# A nanobody against a Phytoplasma biotin/lipoyl-binding protein

The surface this nanobody covers on its target, a biotin/lipoyl-binding protein from Phytoplasma, consists of an exposed β-strand edge and the strands and loops beside it. It offers backbone groups for pairing, hydrophobic side chains and several acidic residues.

Target sequence: MYELKFADIGEGINEGTVLTWNCKVGDKVKEGDVLVIVETDKLQADITAPKTGTITKIGYQEGENVNVGDVLAVIEEE

Starting nanobody: DVQLVESGGGLVQPGGSLRLSCAASGRTSGLEAMGWFRQAPGKEREFIGAILIEDGFIYYALSEYGRFTISRDNSKNTLYLQMNSLRPEDTAVYYCAAARGPDFGDQGAYAYWGQGTLVTVSS

The predicted pose of the binder on its target:
């Protein structure tokens, strides 16, 4: 089980807004696939799958705010 | 230590596309991020975007939004920058860099730098 978290990238950025999900619960994903796009006031983040596996949970919907450290998705590794 | 070698620069027409590569070698374990910067003549070095190696988080400066795409080939320790819809103002030396620590949009966080590859966008 891997928890995909909104990472601290510095720049004084503590939160962002989920723009787009490119996957849903039950999807198989490969390492490197862009799963979710989050926008902050300074940066756009394309968050990719760090492991090949299956999406078992999505914690936030498009349009919702997320804070650094929040779990965006859960991946069950192969 | 870590060596970074950029390639793929050259002359391209406005509206064209170019793919830059950055091969990393040496003691690459423990790197936290790899990123791209550029420096146009007479200007400060500018952050384009970076990838967090363990997390797979790719982030871009908003000024570069939409035209450039960063990707990484984990099996080859190679970072890529795909540049589309190029304009004369994109003319610059493009640098690959590697970092440890936060503030990955800040060039001061990057300890390792390549020598750069020149991209010229001109008719």
């Amino acid at each position: 089980m891997y928890e995909l978290k909104f990472a601290d990238i510095g720049e004084g950025i503590n939160e962002g807004t989920v723009l787009t999900w490119n996957c849903k619960v039950g999807d198989k994903v490969k390492e490197g696939d862009v799963l979710v796009i989050v926008e902050t006031d300074k940066l756009q983040a394309d968050i990719t799958a760090p492991k090949t596996g299956t999406i078992t949970k999505i914690g936030y919907q498009e349009g919702e705010n997320v804070n650094v450290g929040d779990v965006l998705a859960v991946i069950e590794e192969e | 230590d870590v060596q970074l070698v950029e390639s793929g620069g050259g002359l391209v027409q406005p509206g064209g596309s170019l793919r830059l590569s950055c091969a990393a070698s040496g003691r690459t374990s423990g790197l936290e991020a790899m990123g791209w910067f550029r420096q146009a003549p007479g200007k400060e070095r500018e952050f384009i975007g970076a990838i967090l190696i363990e997390d797979g988080f790719i982030y871009y400066a908003l000024s570069e939004y939409g035209r450039f795409t960063i990707s990484r080939d984990n099996s080859k320790n190679t970072l890529y920058l795909q540049m589309n819809s190029l304009r004369p103002e994109d003319t610059a030396v493009y640098y690959c860099a590697a970092a440890r620590g936060p503030d990955f949009g800040d060039q001061g966080a990057y300890a390792y730098w390549g020598q750069g590859t020149l991209v010229t966008v001109s008719s």

Residues are numbered sequentially along each chain, without an antibody numbering scheme. At the start, binder G56 and I58 in CDR2 and Y60 in the framework pair backbone to backbone with target T48, D46 and Q44, while CDR3 meets the target loop carrying I9 and E11.

Every structure and binding effect here is a computed prediction, not a laboratory measurement. Each mutant is made from, and compared with, the best design so far, called the incumbent.

## 1. P102→T

What happens to affinity for the target when P102→T is introduced into the binder?

Predicted affinity holds steady. Neither proline nor threonine keeps a consistent contact with the target from this CDR3 position, and the incumbent stays.

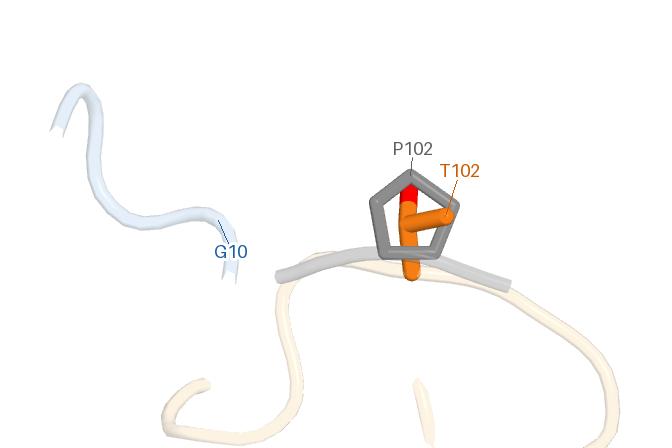
Binder P102→T near target G10, with the old side chain gray, the new one orange and the target blue. Dashes in these pictures mark polar contacts in a single prediction; the discussion ignores those that don't recur across predictions.

## 2. G105→N

What does G105→N do to the strength of the complex?

Nothing notable is predicted, so glycine stays. This CDR3 position trades a backbone hydrogen bond to target E11 for contact with target L43, while contacts around CDR2 shift. The gains and losses may cancel.

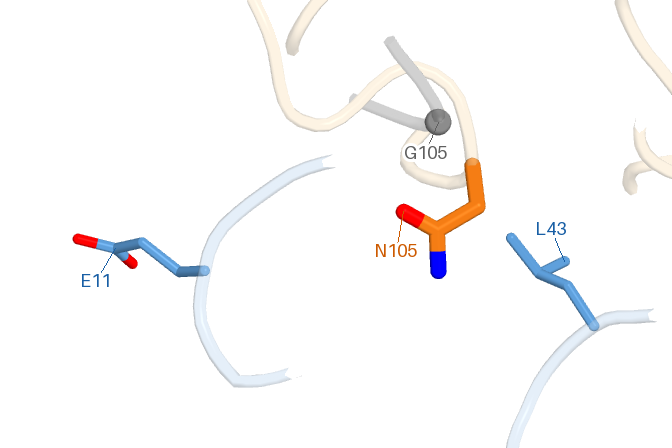
Binder G105→N beside target E11 and L43.

## 3. I58→L

Suppose I58→L were introduced into the binder. What would happen to its binding?

It is predicted to improve, and this mutant becomes the incumbent. Leucine keeps the backbone pairing with target D46 and leans against that residue, whereas isoleucine leans against target T48.

Nearby, binder F57 moves from target F6 to L4, and binder L62 reaches target E39. Binder G56 loses its backbone pairing with target T48, and binder N74 its hydrogen bond to target E31. Leucine's shape may let the strand settle more comfortably overall.

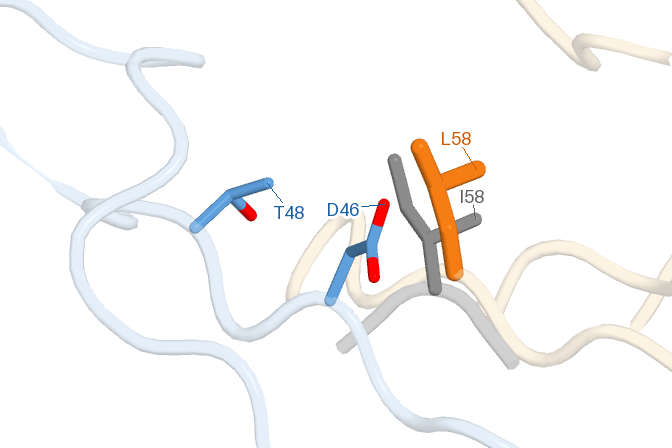
Binder I58→L beside target D46 and T48.

## 4. L58→V

True or false: the L58→V mutant binds the target less tightly than the incumbent does.

True, it is predicted to bind less tightly, and leucine stays. Valine preserves the backbone pairing but no longer rests against target D46, and binder Y59 loses touch with target L43. The shorter side chain probably lacks the necessary reach.

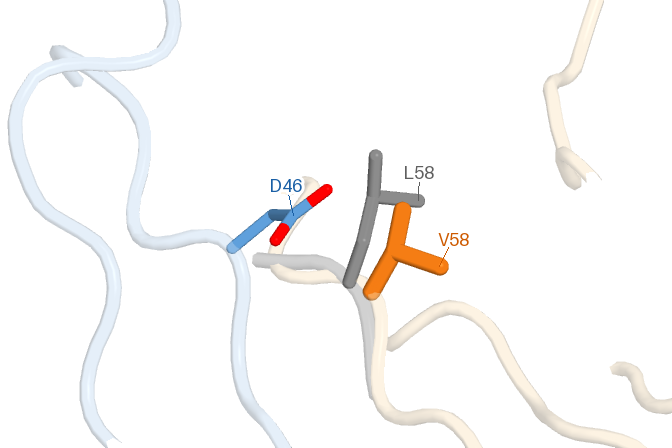
Binder L58→V beside target D46.

## 5. F57→K

Would F57→K tighten or loosen the grip on the target?

Loosen it greatly, according to the prediction, so F57 is kept. Its CDR2 ring lies against target L4, A7 and I47, whereas the lysine mutant cannot be placed on the target with confidence. A charged side chain is presumably a poor match for this hydrophobic patch.

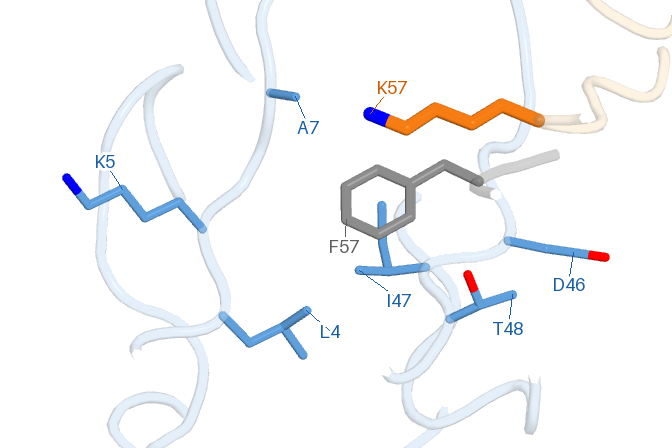
Binder F57→K among target residues including L4, A7 and I47.

## 6. Y59→A

Does Y59→A hurt the nanobody's binding?

Yes, predicted binding suffers, and the incumbent stands. This CDR2 tyrosine covers target I9, L43 and A45, while alanine only grazes target L43, Q44 and A45. CDR3 also loses backbone hydrogen bonds to target I9 and E11, suggesting that the ring helps support the neighbouring loop.

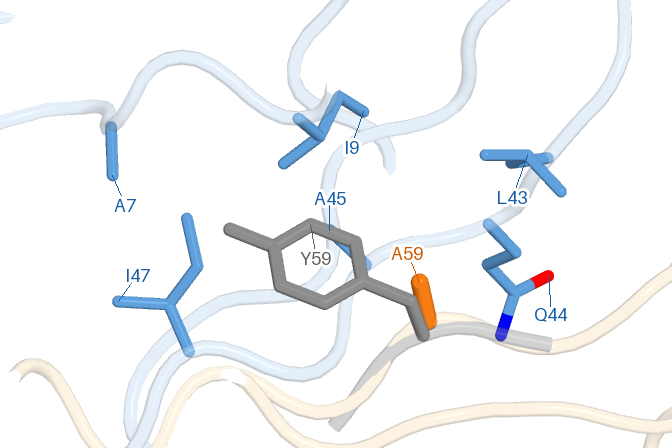
Binder Y59→A among target residues including I9, L43 and A45.

## 7. F104→I

What happens to affinity when F104→I is introduced into the binder?

Predicted affinity rises sharply, and the mutation joins I58→L in the incumbent. Both side chains reach from CDR3 to target I9. Elsewhere, binder F57 gains target P50, while binder Y65 loses a hydrogen bond to target Q44 and binder D103 leaves target G10.

The smaller, branched isoleucine may fit more snugly against target I9, though the contacts alone do not explain so large a gain.

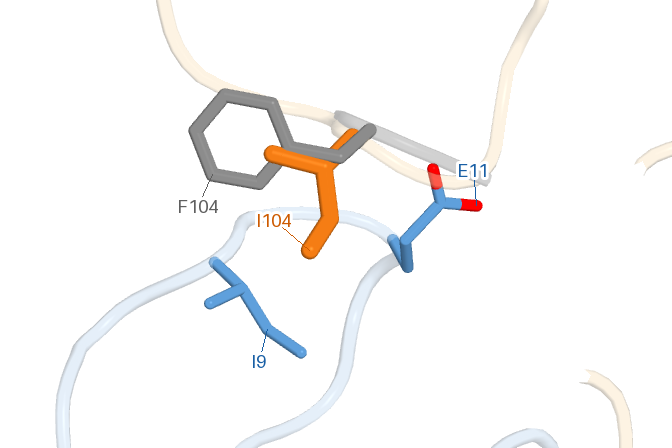
Binder F104→I beside target I9 and E11.

## 8. L58→H

What does L58→H do to the strength of the complex?

It greatly weakens the modelled complex, so leucine remains. Backbone pairing with target D46 survives, but binder F57 loses target P50, and a salt bridge between binder K76 and target E31 disappears. The polar ring may disturb how the whole strand sits.

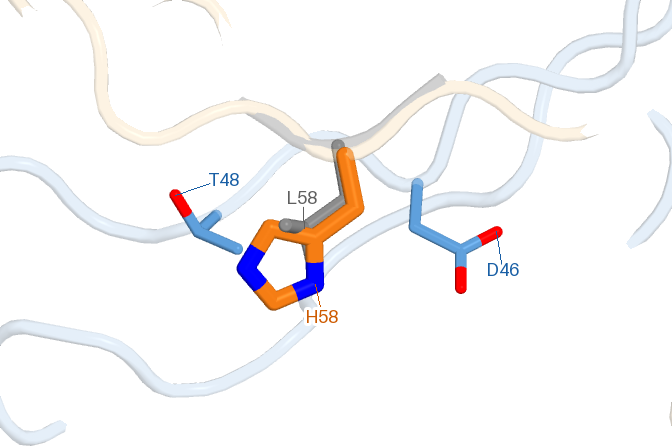
Binder L58→H beside target D46 and T48.

## 9. Y59→A

Suppose Y59→A were introduced now that the binder carries I104. What would happen to its binding?

It is predicted to weaken severely, and tyrosine stays. Again, the ring's contact with target I9, L43 and A45 gives way to a glancing touch. Binder F57 slips from target L4 and P50 toward F6, and binder K76 loses its salt bridge. The improved CDR3 apparently cannot make up for the missing ring.

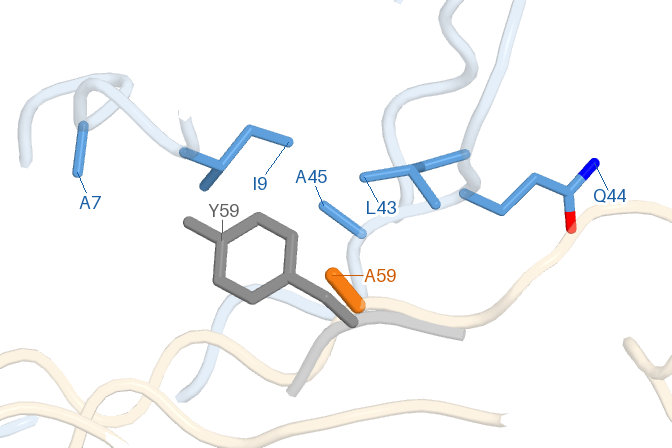
Binder Y59→A with target A7, I9, L43, Q44 and A45.

## 10. F57→Q

True or false: the F57→Q mutant binds less tightly than the incumbent does.

True, and by a wide predicted margin, so the incumbent holds. Phenylalanine nestles among target L4, A7, I47 and P50, while glutamine merely brushes target L4, D46, I47 and T48. Together with the lysine mutant, this suggests that the patch needs a large nonpolar partner.

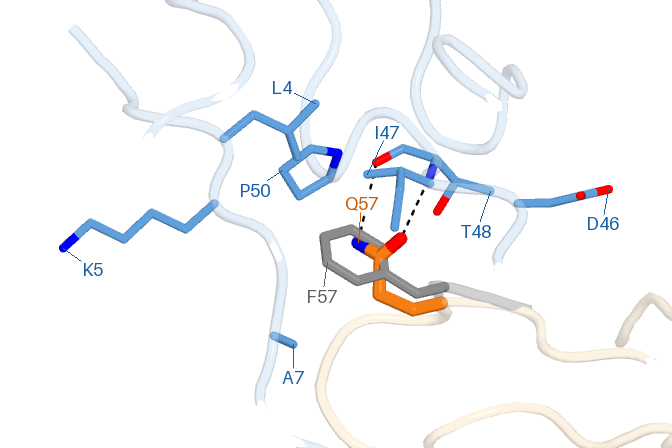
Binder F57→Q among target residues including L4, A7, I47 and P50.

## 11. Y59→D

Would Y59→D tighten or loosen the grip on the target?

It is expected to loosen it greatly, and is not carried forward. No reliable bound arrangement emerges for this mutant. Aspartate removes the ring that covers target I9, L43 and A45, and its charge would probably be costly to bury there.

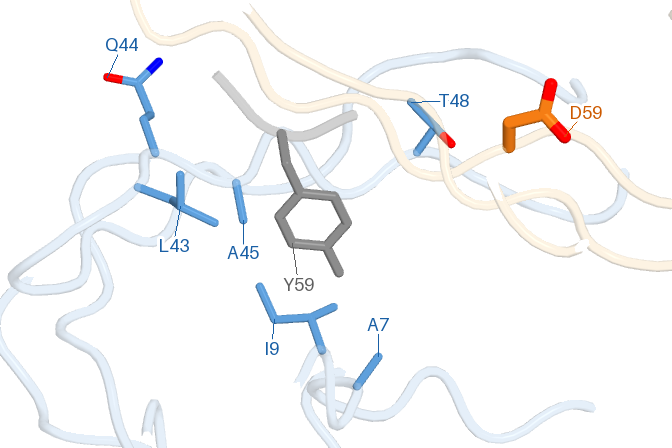
The Y59→D mutant laid onto the incumbent's pose, near target I9, L43 and A45.

## 12. G56→E

Does G56→E hurt the nanobody's binding?

Yes, computed binding is weaker, and glycine is retained. The backbone still hydrogen-bonds to target T48, but the new carboxylate sits near target E31, where repulsion may contribute. Binder F57 also loses target P50, and binder D103 loses its hydrogen bond to the backbone of target E11.

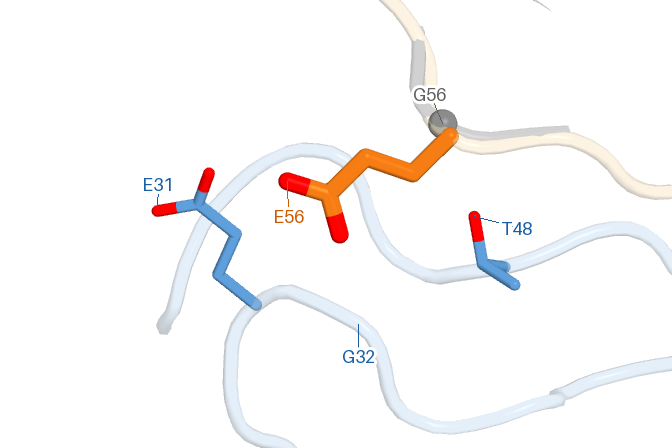
Binder G56→E beside target E31, G32 and T48.

## 13. G105→L

What happens to affinity for the target when the binder takes on G105→L?

Predicted affinity rises, and the incumbent now carries L105 alongside L58 and I104. Glycine's backbone hydrogen bond to target E11 gives way to a leucine lying across target E11, K42 and L43. Binder D103 and D106 also lose hydrogen bonds to target E11, although D103 no longer sits close to that like charge. Binder D55 gains a hydrogen bond to target Y2.

Asparagine also reaches target L43, in an earlier background and without benefit, so leucine's broader nonpolar contact may be what helps.

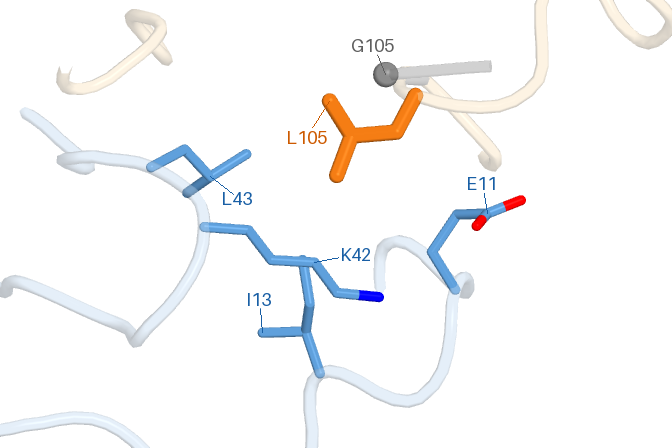
Binder G105→L with target E11, I13, K42 and L43.

## 14. P102→T

With I104 and L105 in the binder, what does P102→T do to the strength of the complex?

Nothing notable in the prediction, and proline stays. Proline skims target D8 and I9, whereas threonine hydrogen-bonds to the backbone of target D8. That bond may do little more than replace one with water.

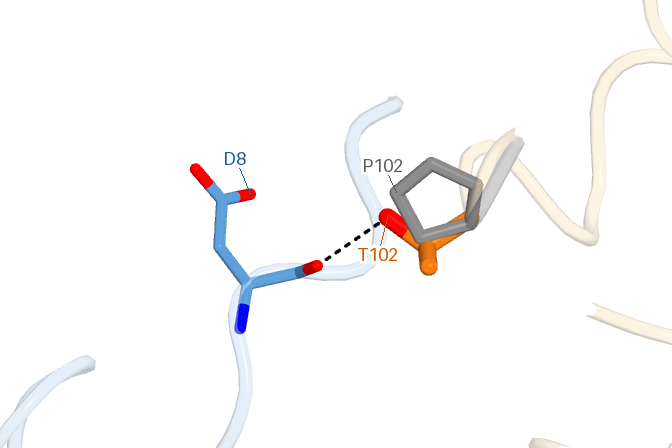
Binder P102→T beside target D8.

## 15. Y59→F

Suppose Y59→F were introduced. What would happen to binding?

It is expected to weaken, so tyrosine is kept. Phenylalanine covers the same target residues, I9, L43 and A45, while binder D55 loses its bond to target Y2. The hydroxyl seems to matter, but the contacts at position 59 do not show why.

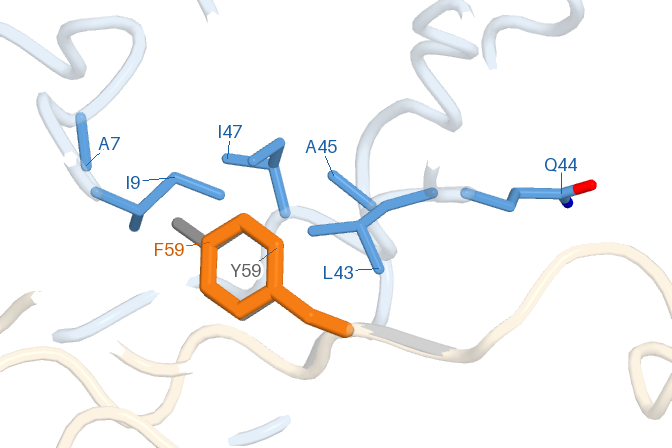
Binder Y59→F among target residues including I9, L43 and A45.

## 16. L58→S

True or false: the L58→S mutant binds less tightly than the incumbent does.

True, its predicted binding is far weaker, and leucine stays. Backbone pairing with target D46 persists, but binder D55 parts from target Y2 and binder F57 from target A7. Every residue tried here keeps that pairing, so leucine's advantage plausibly lies in how it positions its neighbours.

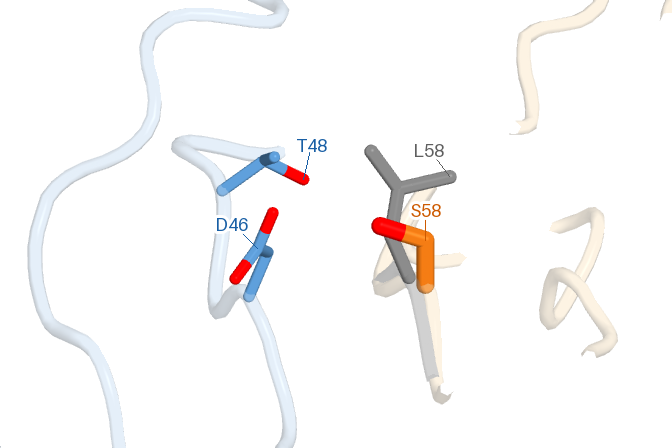
Binder L58→S beside target D46 and T48.

## 17. D103→Y

Would D103→Y tighten or loosen the grip on the target?

Neither, by the prediction, and the incumbent is unchanged. Aspartate hardly reaches target I9 and G10 from CDR3, while tyrosine rests against them. Extra contact from this position seems to add little.

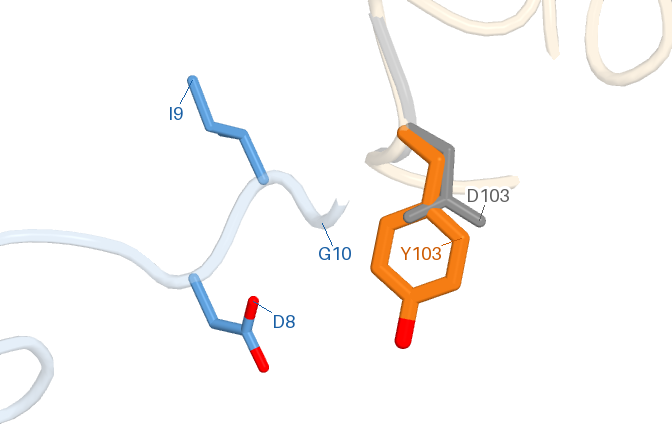
Binder D103→Y with target D8, I9 and G10.

## 18. G56→N

Does G56→N hurt the nanobody's binding?

Yes, it hurts predicted binding, and glycine stays. The backbone hydrogen bond to target T48 remains, but binder D55 loses target Y2 and binder Y65 no longer lies against target Q44. Since neutral asparagine and acidic glutamate both fare worse, glycine's small size or backbone freedom is a likelier explanation than charge alone.

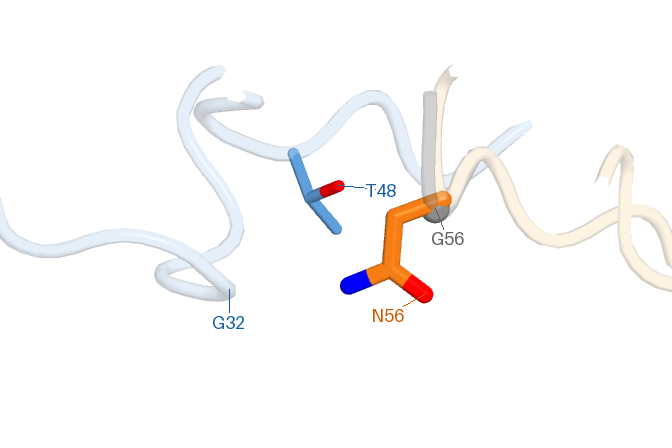
Binder G56→N beside target G32 and T48.

## What does this target want from a binder?

The best design overall carries I58→L, F104→I and G105→L. It is predicted to bind far better than the start, through a confidently modelled interface.

Its sequence: DVQLVESGGGLVQPGGSLRLSCAASGRTSGLEAMGWFRQAPGKEREFIGAILIEDGFLYYALSEYGRFTISRDNSKNTLYLQMNSLRPEDTAVYYCAAARGPDILDQGAYAYWGQGTLVTVSS

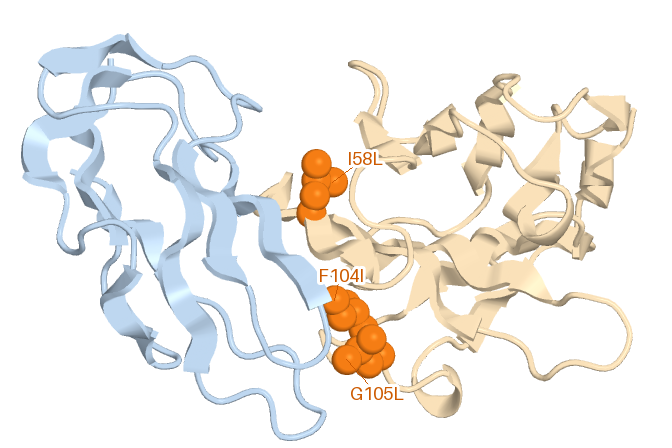
The whole final complex, with the target pale blue, the binder pale orange and the side chains that differ from the start as orange spheres.

The predictions favor a binder that pairs with the target's strand edge, through the backbones of binder L58 and Y60, and covers the hydrophobic surface alongside. In CDR2 they favor phenylalanine at 57 against target L4, A7, I47 and P50, and tyrosine at 59 against target I9, L43 and A45. Glycine at 56 and leucine at 58 do best among the residues tried. Binder framework residues L62, Y65 and K76 also meet the target, though no mutant tests them.

In CDR3 the predictions favor aliphatic side chains: isoleucine at 104 against target I9, and leucine at 105 across target E11, K42 and L43. Binder positions 102 and 103 tolerate the mutations tried but gain nothing from them.

The predictions argue against polar or charged replacements for binder F57, removing the ring or even the hydroxyl of binder Y59, smaller or polar residues in place of binder L58, and adding a side chain to binder G56.